Student: How does an antibody grip a helix studded with charged and polar side chains, next to a proline-rich stretch with few hydrogen-bond donors? That is the site on this antibiotic biosynthesis monooxygenase from Streptomyces.

The target sequence is: MTGDHRVLTLMWEARAPEGRGPDLLEWTRTRATELPDGPSAPLRTELFQAPQDRVLCLTWWRPEDGPDLPELPEPPPELITRAVHRWRFESVEVLAGT

The starting Fv is: VH: EVQLQQSGPELVKPGASVKMSCKASGYTFTSKAMHWVKQKPGQGLEWIGYIITGFGSIKYNEKFKGKATLTSDKSSSTAYMELSSLTSEDSAVYYCARLGYFDYWGQGTLVTVSA VL: DIVMTQSPATLSVTPGDRVSLSCRASQSVSSSLHWYRQKSHESPRLLIKYASTLMSGIPSRFSGSGSGSDFTLSINSVEPEDVGVYYCQNNYNLLYTFGSGTKLEIK

Co-folded model of the target and the binder:
Amino acid sequence: MTGDHRVLTLMWEARAPEGRGPDLLEWTRTRATELPDGPSAPLRTELFQAPQDRVLCLTWWRPEDGPDLPELPEPPPELITRAVHRWRFESVEVLAGT
Amino acid sequence: EVQLQQSGPELVKPGASVKMSCKASGYTFTSKAMHWVKQKPGQGLEWIGYIITGFGSIKYNEKFKGKATLTSDKSSSTAYMELSSLTSEDSAVYYCARLGYFDYWGQGTLVTVSA
Amino acid sequence: DIVMTQSPATLSVTPGDRVSLSCRASQSVSSSLHWYRQKSHESPRLLIKYASTLMSGIPSRFSGSGSGSDFTLSINSVEPEDVGVYYCQNNYNLLYTFGSGTKLEIK
């Protein structure tokens, strides 16, 4: 393990009502841009969308940033069909690509 | 140090347009939302819209669609708002503020619409 | 739109008084409620974000509490510099709305 050893990843995944995926994505983008800047900023933030109106936000953090990592809030009830799925991951290996 | 510097006051005639600026410094301009807020004399605060330059995202309060146009210039870290077809109801101080909990505000641009 | 109702409209106090300002939302905003002070001829200044998080550089005499639809800003010992209008605002959805304000005055 090298430069990404012990990098922490927060997963935030939500599903909107049918046809509301774009609204949830816009809400999520706005909240993601409100994460800390400067020395307290995440290493990376990435937003994803998927079929069935799902939105994923991943944030990567240095080990020293924890344990109280900033998290995106719960969306308004009209933008989700169930509670946001939240998980914390620890990077164990990066496999080379192109 | 985050700073938002707005352009100076404007005295304009009804029916004209005005374009004001908000120059940002001290943070990554393109990754944060810039909001605009209206305050008429002796009245409260009213949200106009936001722009996030790096994502090409713009959202307006419905009350200001067709009235306000938000743009930005990445190279100068400057956000702009243009108000069109001015009436006396547009006379107000206009603030820029960043993020959705408005942690930093510009000093405001006074617009006075007078015949 | 989420309507933010602030009370009282005006509060006249003596330096050293403990005061509480109320903000009620027309529906739950969870903890997505923020407090500002606007001094005469100045732009608003963020005091507290997300109901209770005191911003850097704001004196510890300020505190916030509440969640859902009822929120309180407290000043445990008012100072003369605290005069101004206090606003609450929510960013729970993408329709950002402010309360009408509470004016704090010194007697």

Tutor: It has to satisfy polar groups, including exposed backbone, while fitting against the nonpolar patches. All the structures here, and all the effects on binding, are computed rather than measured. Numbering is sequential along each chain; antibody residues carry VH or VL, and the rest are the target's.

At the start, the VH loops meet the helix around T33 and E34 and the following loop at D37. CDR-L3 lies against E26, W27, T30 and R31 and reaches P76 and P77.

Student: VL S30, in CDR-L1, has no steady contact with the target. If we make VL S30→Y, do we lose predicted affinity?

Tutor: Yes, it falls sharply, and the complex cannot be modelled with confidence. A bulky ring may not fit where serine sits.

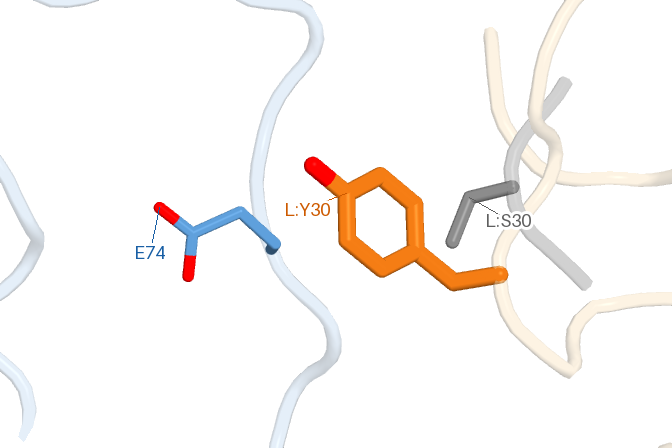
VL S30→Y near target E74, with the old side chain in gray, the new one in orange and target residues in blue. Dashes in these pictures mark polar contacts in a single prediction; only those that persist from model to model count as bonds in the text.

Student: VL Y92, in CDR-L3, rests against P76 and P77, and its backbone hydrogen-bonds to W27. Does VL Y92→R improve modelled binding, or is it a liability?

Tutor: It improves it, and this variant becomes the parent sequence. Arginine keeps those contacts, lies along P75 and hydrogen-bonds to that residue's backbone. VL Y50 also meets P73 and VL N93 meets P76, though VH K32 loses its bond to the L35 backbone. Prolines offer carbonyls but no amide hydrogen, so a long, flexible donor probably suits them.

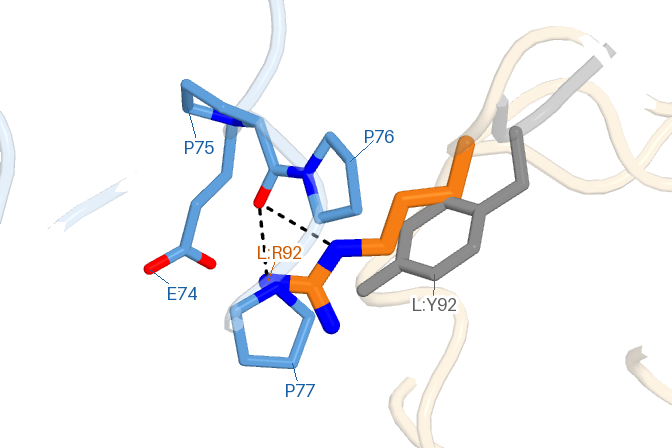
VL Y92→R with target E74, P75, P76 and P77.

Student: VH L99, in CDR-H3, sits against E34, and VL S30 now grazes E74. Does combining VH L99→N with VL S30→Y weaken predicted binding?

Tutor: Yes, severely, and no reliable complex emerges. The tyrosine has already fared badly alone, so this says little about the asparagine.

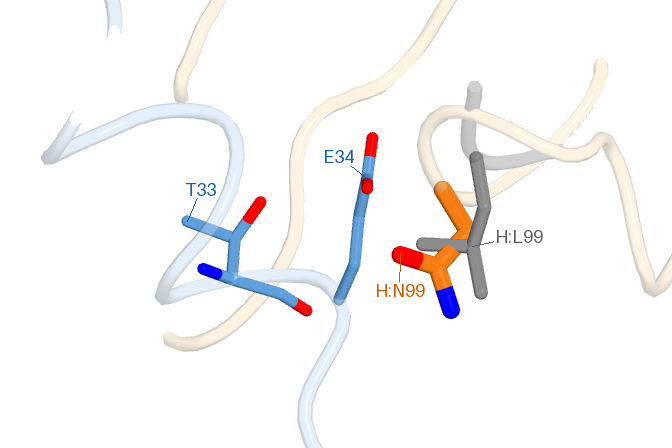
VH L99→N, one of the two mutations, with target T33 and E34.

Student: VL N93, in CDR-L3, touches P76. Is VL N93→G a gain-of-affinity substitution in the model?

Tutor: No, predicted affinity is about unchanged, and the parent stays. Glycine makes no steady contact. VH I52 gains contact with T30, VL S30 with E74 and VL L94 with P76. Meanwhile, the VH R98 salt bridge to D37 goes, as do the hydrogen bonds from VH Y50 to E26 and VL N91 to R31. The gains and losses may cancel.

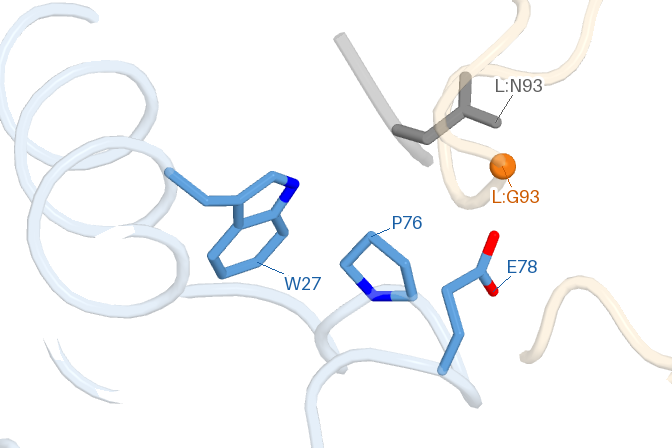
VL N93→G with target W27, P76 and E78.

Student: With VL R92 in place and VL S30 just brushing E74, do we lose predicted affinity if we make VL S30→Y alone?

Tutor: Yes, a great deal, with no dependable binding mode. Tyrosine fares poorly here with either residue at VL 92, which suggests a problem with the ring itself.

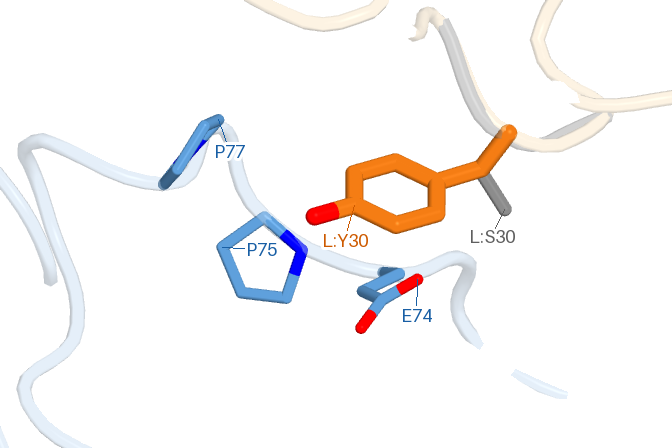
VL S30→Y laid onto the parent's pose, with target E74, P75 and P77.

Student: VL L95, in CDR-L3, makes no lasting target contact. Does VL L95→S help computed binding, or is it a liability?

Tutor: It's a major liability, leaving the docking uncertain. Target contacts don't explain this; perhaps the leucine supports the loop's shape or the pairing of VH and VL.

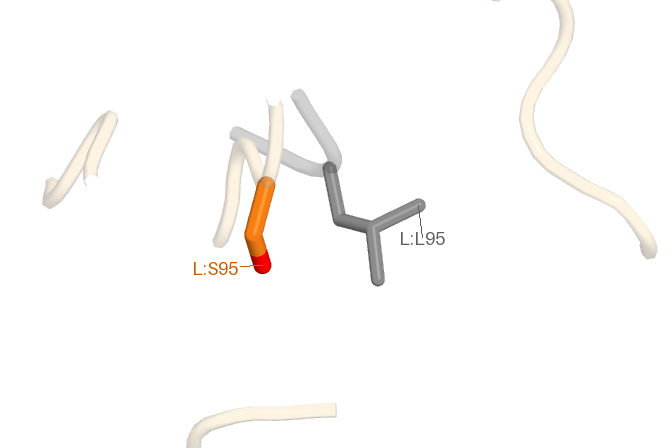
VL L95→S laid onto the parent's pose, with no target residue close enough to draw.

Student: VH A33, in CDR-H1, has no steady contact, while VH L99 lies against E34. Does VH A33→P with VH L99→N weaken predicted binding?

Tutor: Yes, greatly, and the model finds no convincing placement. This variant can't tell us whether one mutation or their combination is responsible.

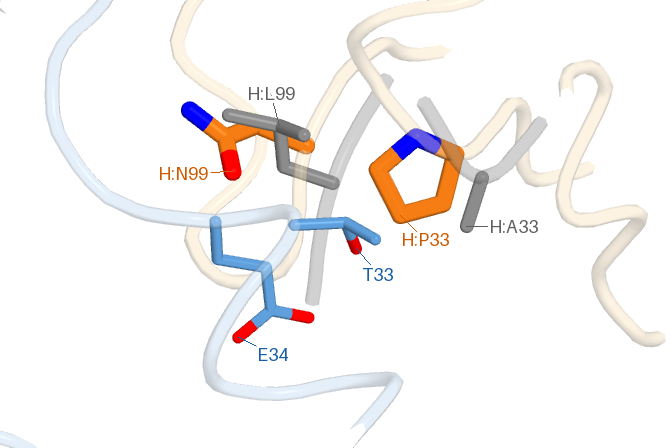
VH A33→P and VH L99→N with target T33 and E34.

Student: Neither VH A33 nor VH T53, in CDR-H2, holds a steady target contact. Is VH A33→P with VH T53→S a gain-of-affinity pair in the model?

Tutor: Yes, predicted affinity improves, and both mutations enter the parent sequence. The proline nestles against T33 and E34, while the serine still makes no steady contact. VH K32 regains its bond to the L35 backbone, and VH Y50 loses its bond to E26. The proline may add contact surface and stiffen the loop, but the credit belongs to the pair.

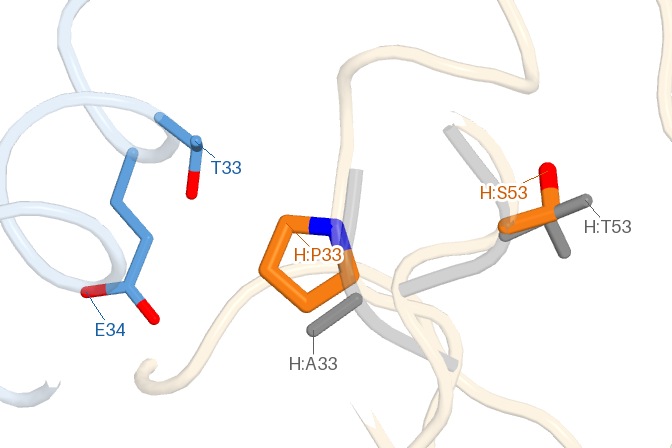
VH A33→P and VH T53→S with target T33 and E34.

Student: VH R98, in CDR-H3, forms a salt bridge with D37, and VL L94, in CDR-L3, fits against E26, W27 and T30. If we make VH R98→L and VL L94→W, do we lose predicted affinity?

Tutor: Yes, it drops steeply, and no trustworthy complex remains. Leucine cannot pair with the carboxylate, and tryptophan may crowd the helix. Either could be enough.

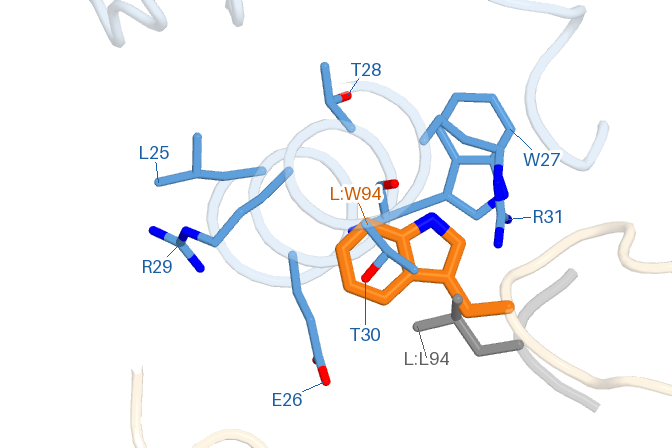
VL L94→W, one of the two mutations, laid onto the parent's pose with target E26, W27, T30 and R31.

Student: VH S31, in CDR-H1, only skims T33. Does VH S31→N improve modelled binding, or is it a liability?

Tutor: Neither; it's neutral, so we keep the serine. Asparagine skims T33 in the same way, probably too far out to add anything.

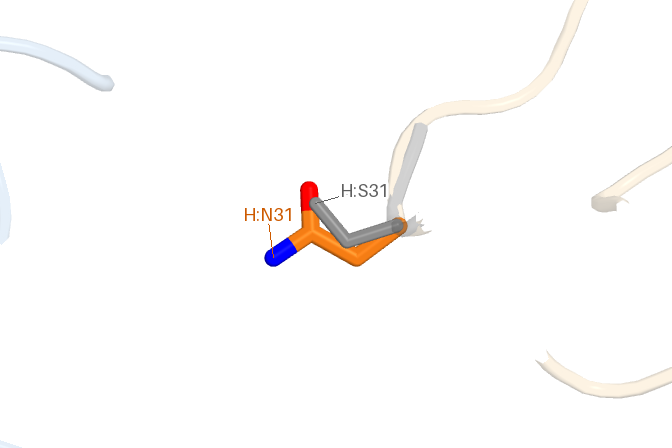
VH S31→N, with no target residue close enough to draw.

Student: Back at VL L94, against E26, W27 and T30, does VL L94→Y alone weaken predicted binding?

Tutor: Yes, by a wide margin, and the pose becomes unreliable. The VH R98 side chain is retained this time, so the change at VL 94 is sufficient. A flat ring probably matches this patch less well than a branched aliphatic group.

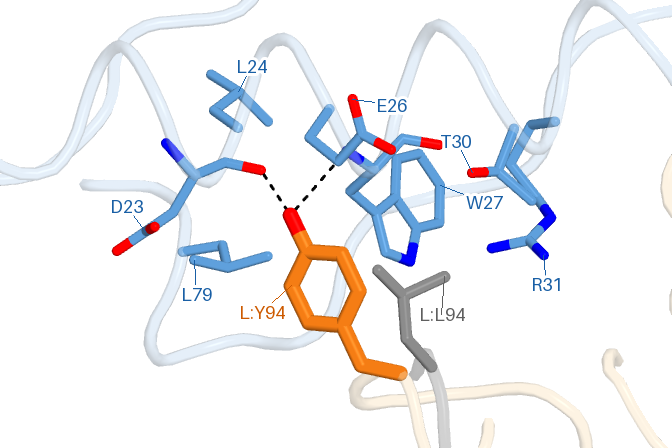
VL L94→Y with target residues including E26, W27, T30 and R31.

Student: VH G100, in CDR-H3, hydrogen-bonds to E34 through its backbone. Is VH G100→K a gain-of-affinity substitution in the model?

Tutor: No, it greatly reduces predicted affinity, and the complex is no longer well defined. Lysine might seem a natural partner for glutamate, but such a close backbone approach may leave no room for it, or may need a conformation that favors glycine.

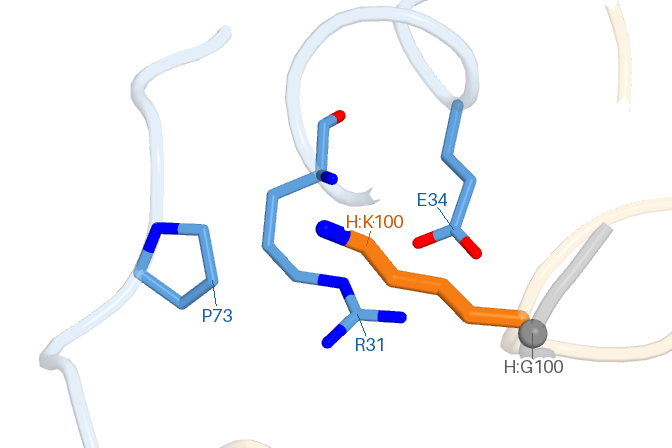
VH G100→K laid onto the parent's pose, with target R31, E34 and P73.

Student: If we make VL L94→S, putting a small side chain where leucine meets E26, W27 and T30, do we lose computed affinity?

Tutor: Yes, heavily, with no credible docking. So excess bulk can't be the whole story at this position. Serine probably leaves the nonpolar surfaces of W27 and T30 uncovered.

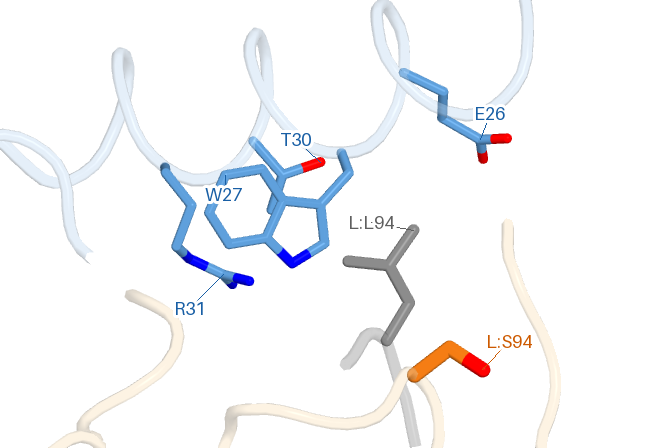
VL L94→S laid onto the parent's pose, with target E26, W27, T30 and R31.

Student: VH L99 still rests against E34. In the current parent, does VH L99→N alone improve predicted binding, or is it a liability?

Tutor: It improves it, and the asparagine is carried forward. It lies against E34 as leucine does, with no new hydrogen bond. An amide may be a better neighbor for glutamate, but only in the right setting: this sequence differs from the poorly faring VH A33→P and VH L99→N variant only by VH T53→S. The contacts don't explain why that serine matters.

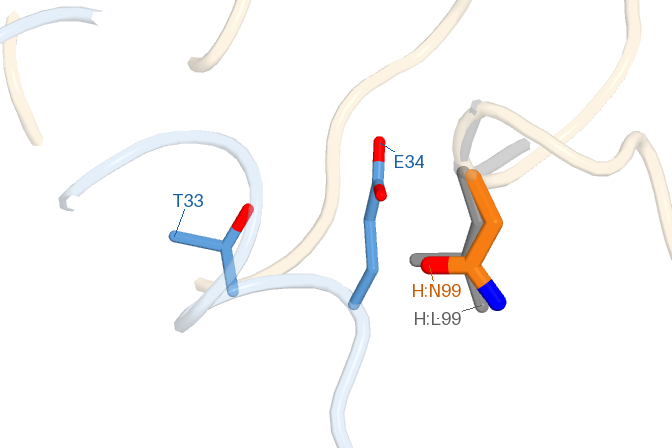
VH L99→N with target T33 and E34.

Student: Does VL L94→D, placing a charge where leucine contacts E26, W27 and T30, weaken modelled binding?

Tutor: Yes, drastically, and the antibody has no well-supported position. Aspartate gives up nonpolar surface and may repel E26. Taken with the other replacements, this suggests that both leucine's size and its hydrophobicity matter.

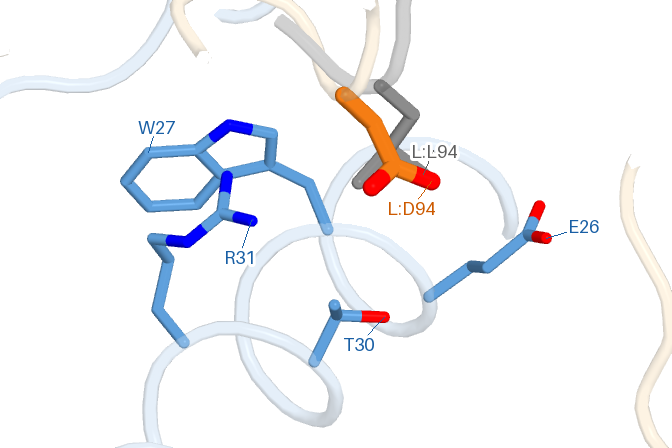
VL L94→D laid onto the parent's pose, with target E26, W27, T30 and R31.

Student: VH S31 has only its glancing contact with T33. Is VH S31→G a gain-of-affinity substitution in the model?

Tutor: No, predicted affinity is essentially unchanged, and the parent stands. Glycine still grazes T33, though VH P33 loses its contact with that residue. The side chain at VH 31 seems to contribute little.

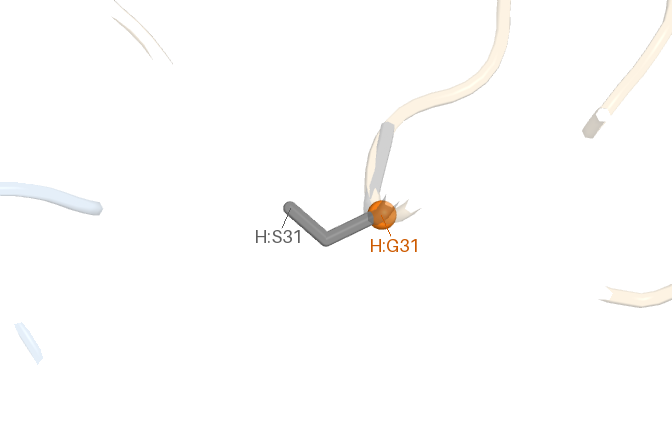
VH S31→G, with no target residue close enough to draw.

Student: VL M55, in CDR-L2, has no steady target contact. If we make VL M55→Q, do we lose predicted affinity?

Tutor: No, it is kept, but without a gain the methionine stays. Glutamine doesn't engage the target either, so the position probably lies outside the interface.

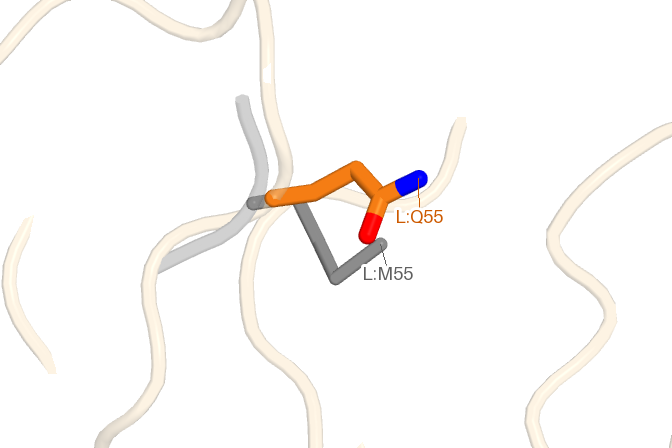
VL M55→Q, with no target residue close enough to draw.

Student: In CDR-L3, VL N93 touches P76 and VL Y96 hydrogen-bonds to R31. Does VL N93→G with VL Y96→N improve computed binding, or is it a liability?

Tutor: Neither; the pair is neutral and isn't adopted. The new asparagine makes no steady contact, but the glycine backbone bonds to R31, perhaps standing in for the tyrosine. VH P33 loses contact with T33, and VH Y50 loses its bond to T30.

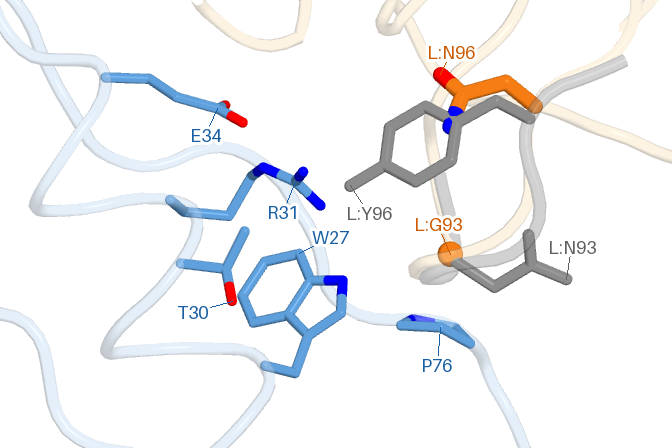
VL N93→G and VL Y96→N with target W27, T30, R31, E34 and P76.

Student: Which design comes out best overall?

Tutor: The one carrying VL Y92→R, VH A33→P, VH T53→S and VH L99→N. It is predicted to bind far better than the start, with a confidently modelled interface.

Its sequence is: VH: EVQLQQSGPELVKPGASVKMSCKASGYTFTSKPMHWVKQKPGQGLEWIGYIISGFGSIKYNEKFKGKATLTSDKSSSTAYMELSSLTSEDSAVYYCARNGYFDYWGQGTLVTVSA VL: DIVMTQSPATLSVTPGDRVSLSCRASQSVSSSLHWYRQKSHESPRLLIKYASTLMSGIPSRFSGSGSGSDFTLSINSVEPEDVGVYYCQNNRNLLYTFGSGTKLEIK

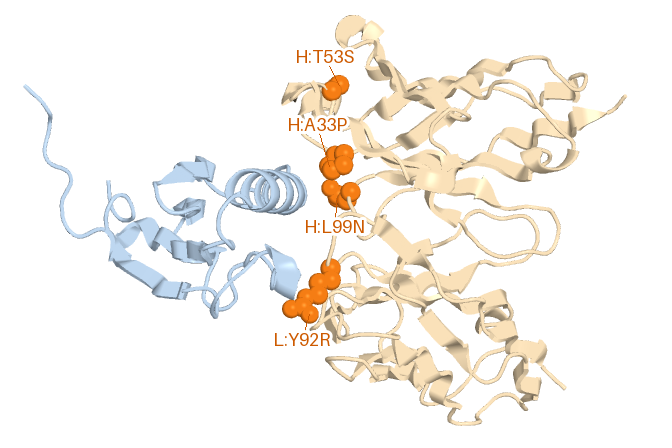
The final complex, with the target in pale blue, the binder in pale orange and side chains that differ from the start as orange spheres.

Student: So what does this target want from a binder?

Tutor: The predictions favor a medium-sized aliphatic side chain, leucine at VL 94, against E26, W27 and T30. For the proline stretch they favor a long donor, arginine at VL 92, that reaches the P75 backbone. Around E34 they favor a close approach by VH G100 and VH Y101, with VH P33 and VH N99 accompanied by VH S53.

VH K32 bonds to the T33 and L35 backbone, and VH R98 pairs with D37, although one variant loses that bridge at no net predicted cost. VL N91 and VL Y96 bond to R31, but those partners also appear negotiable. VH 31, VL 55 and VL 93 tolerate the changes tried, without gain.

The predictions argue against aromatic, small polar or acidic residues at VL 94, lysine at VH 100, tyrosine at VL 30 and serine at VL 95. Those last two positions show that a residue with little target contact is not necessarily free to change.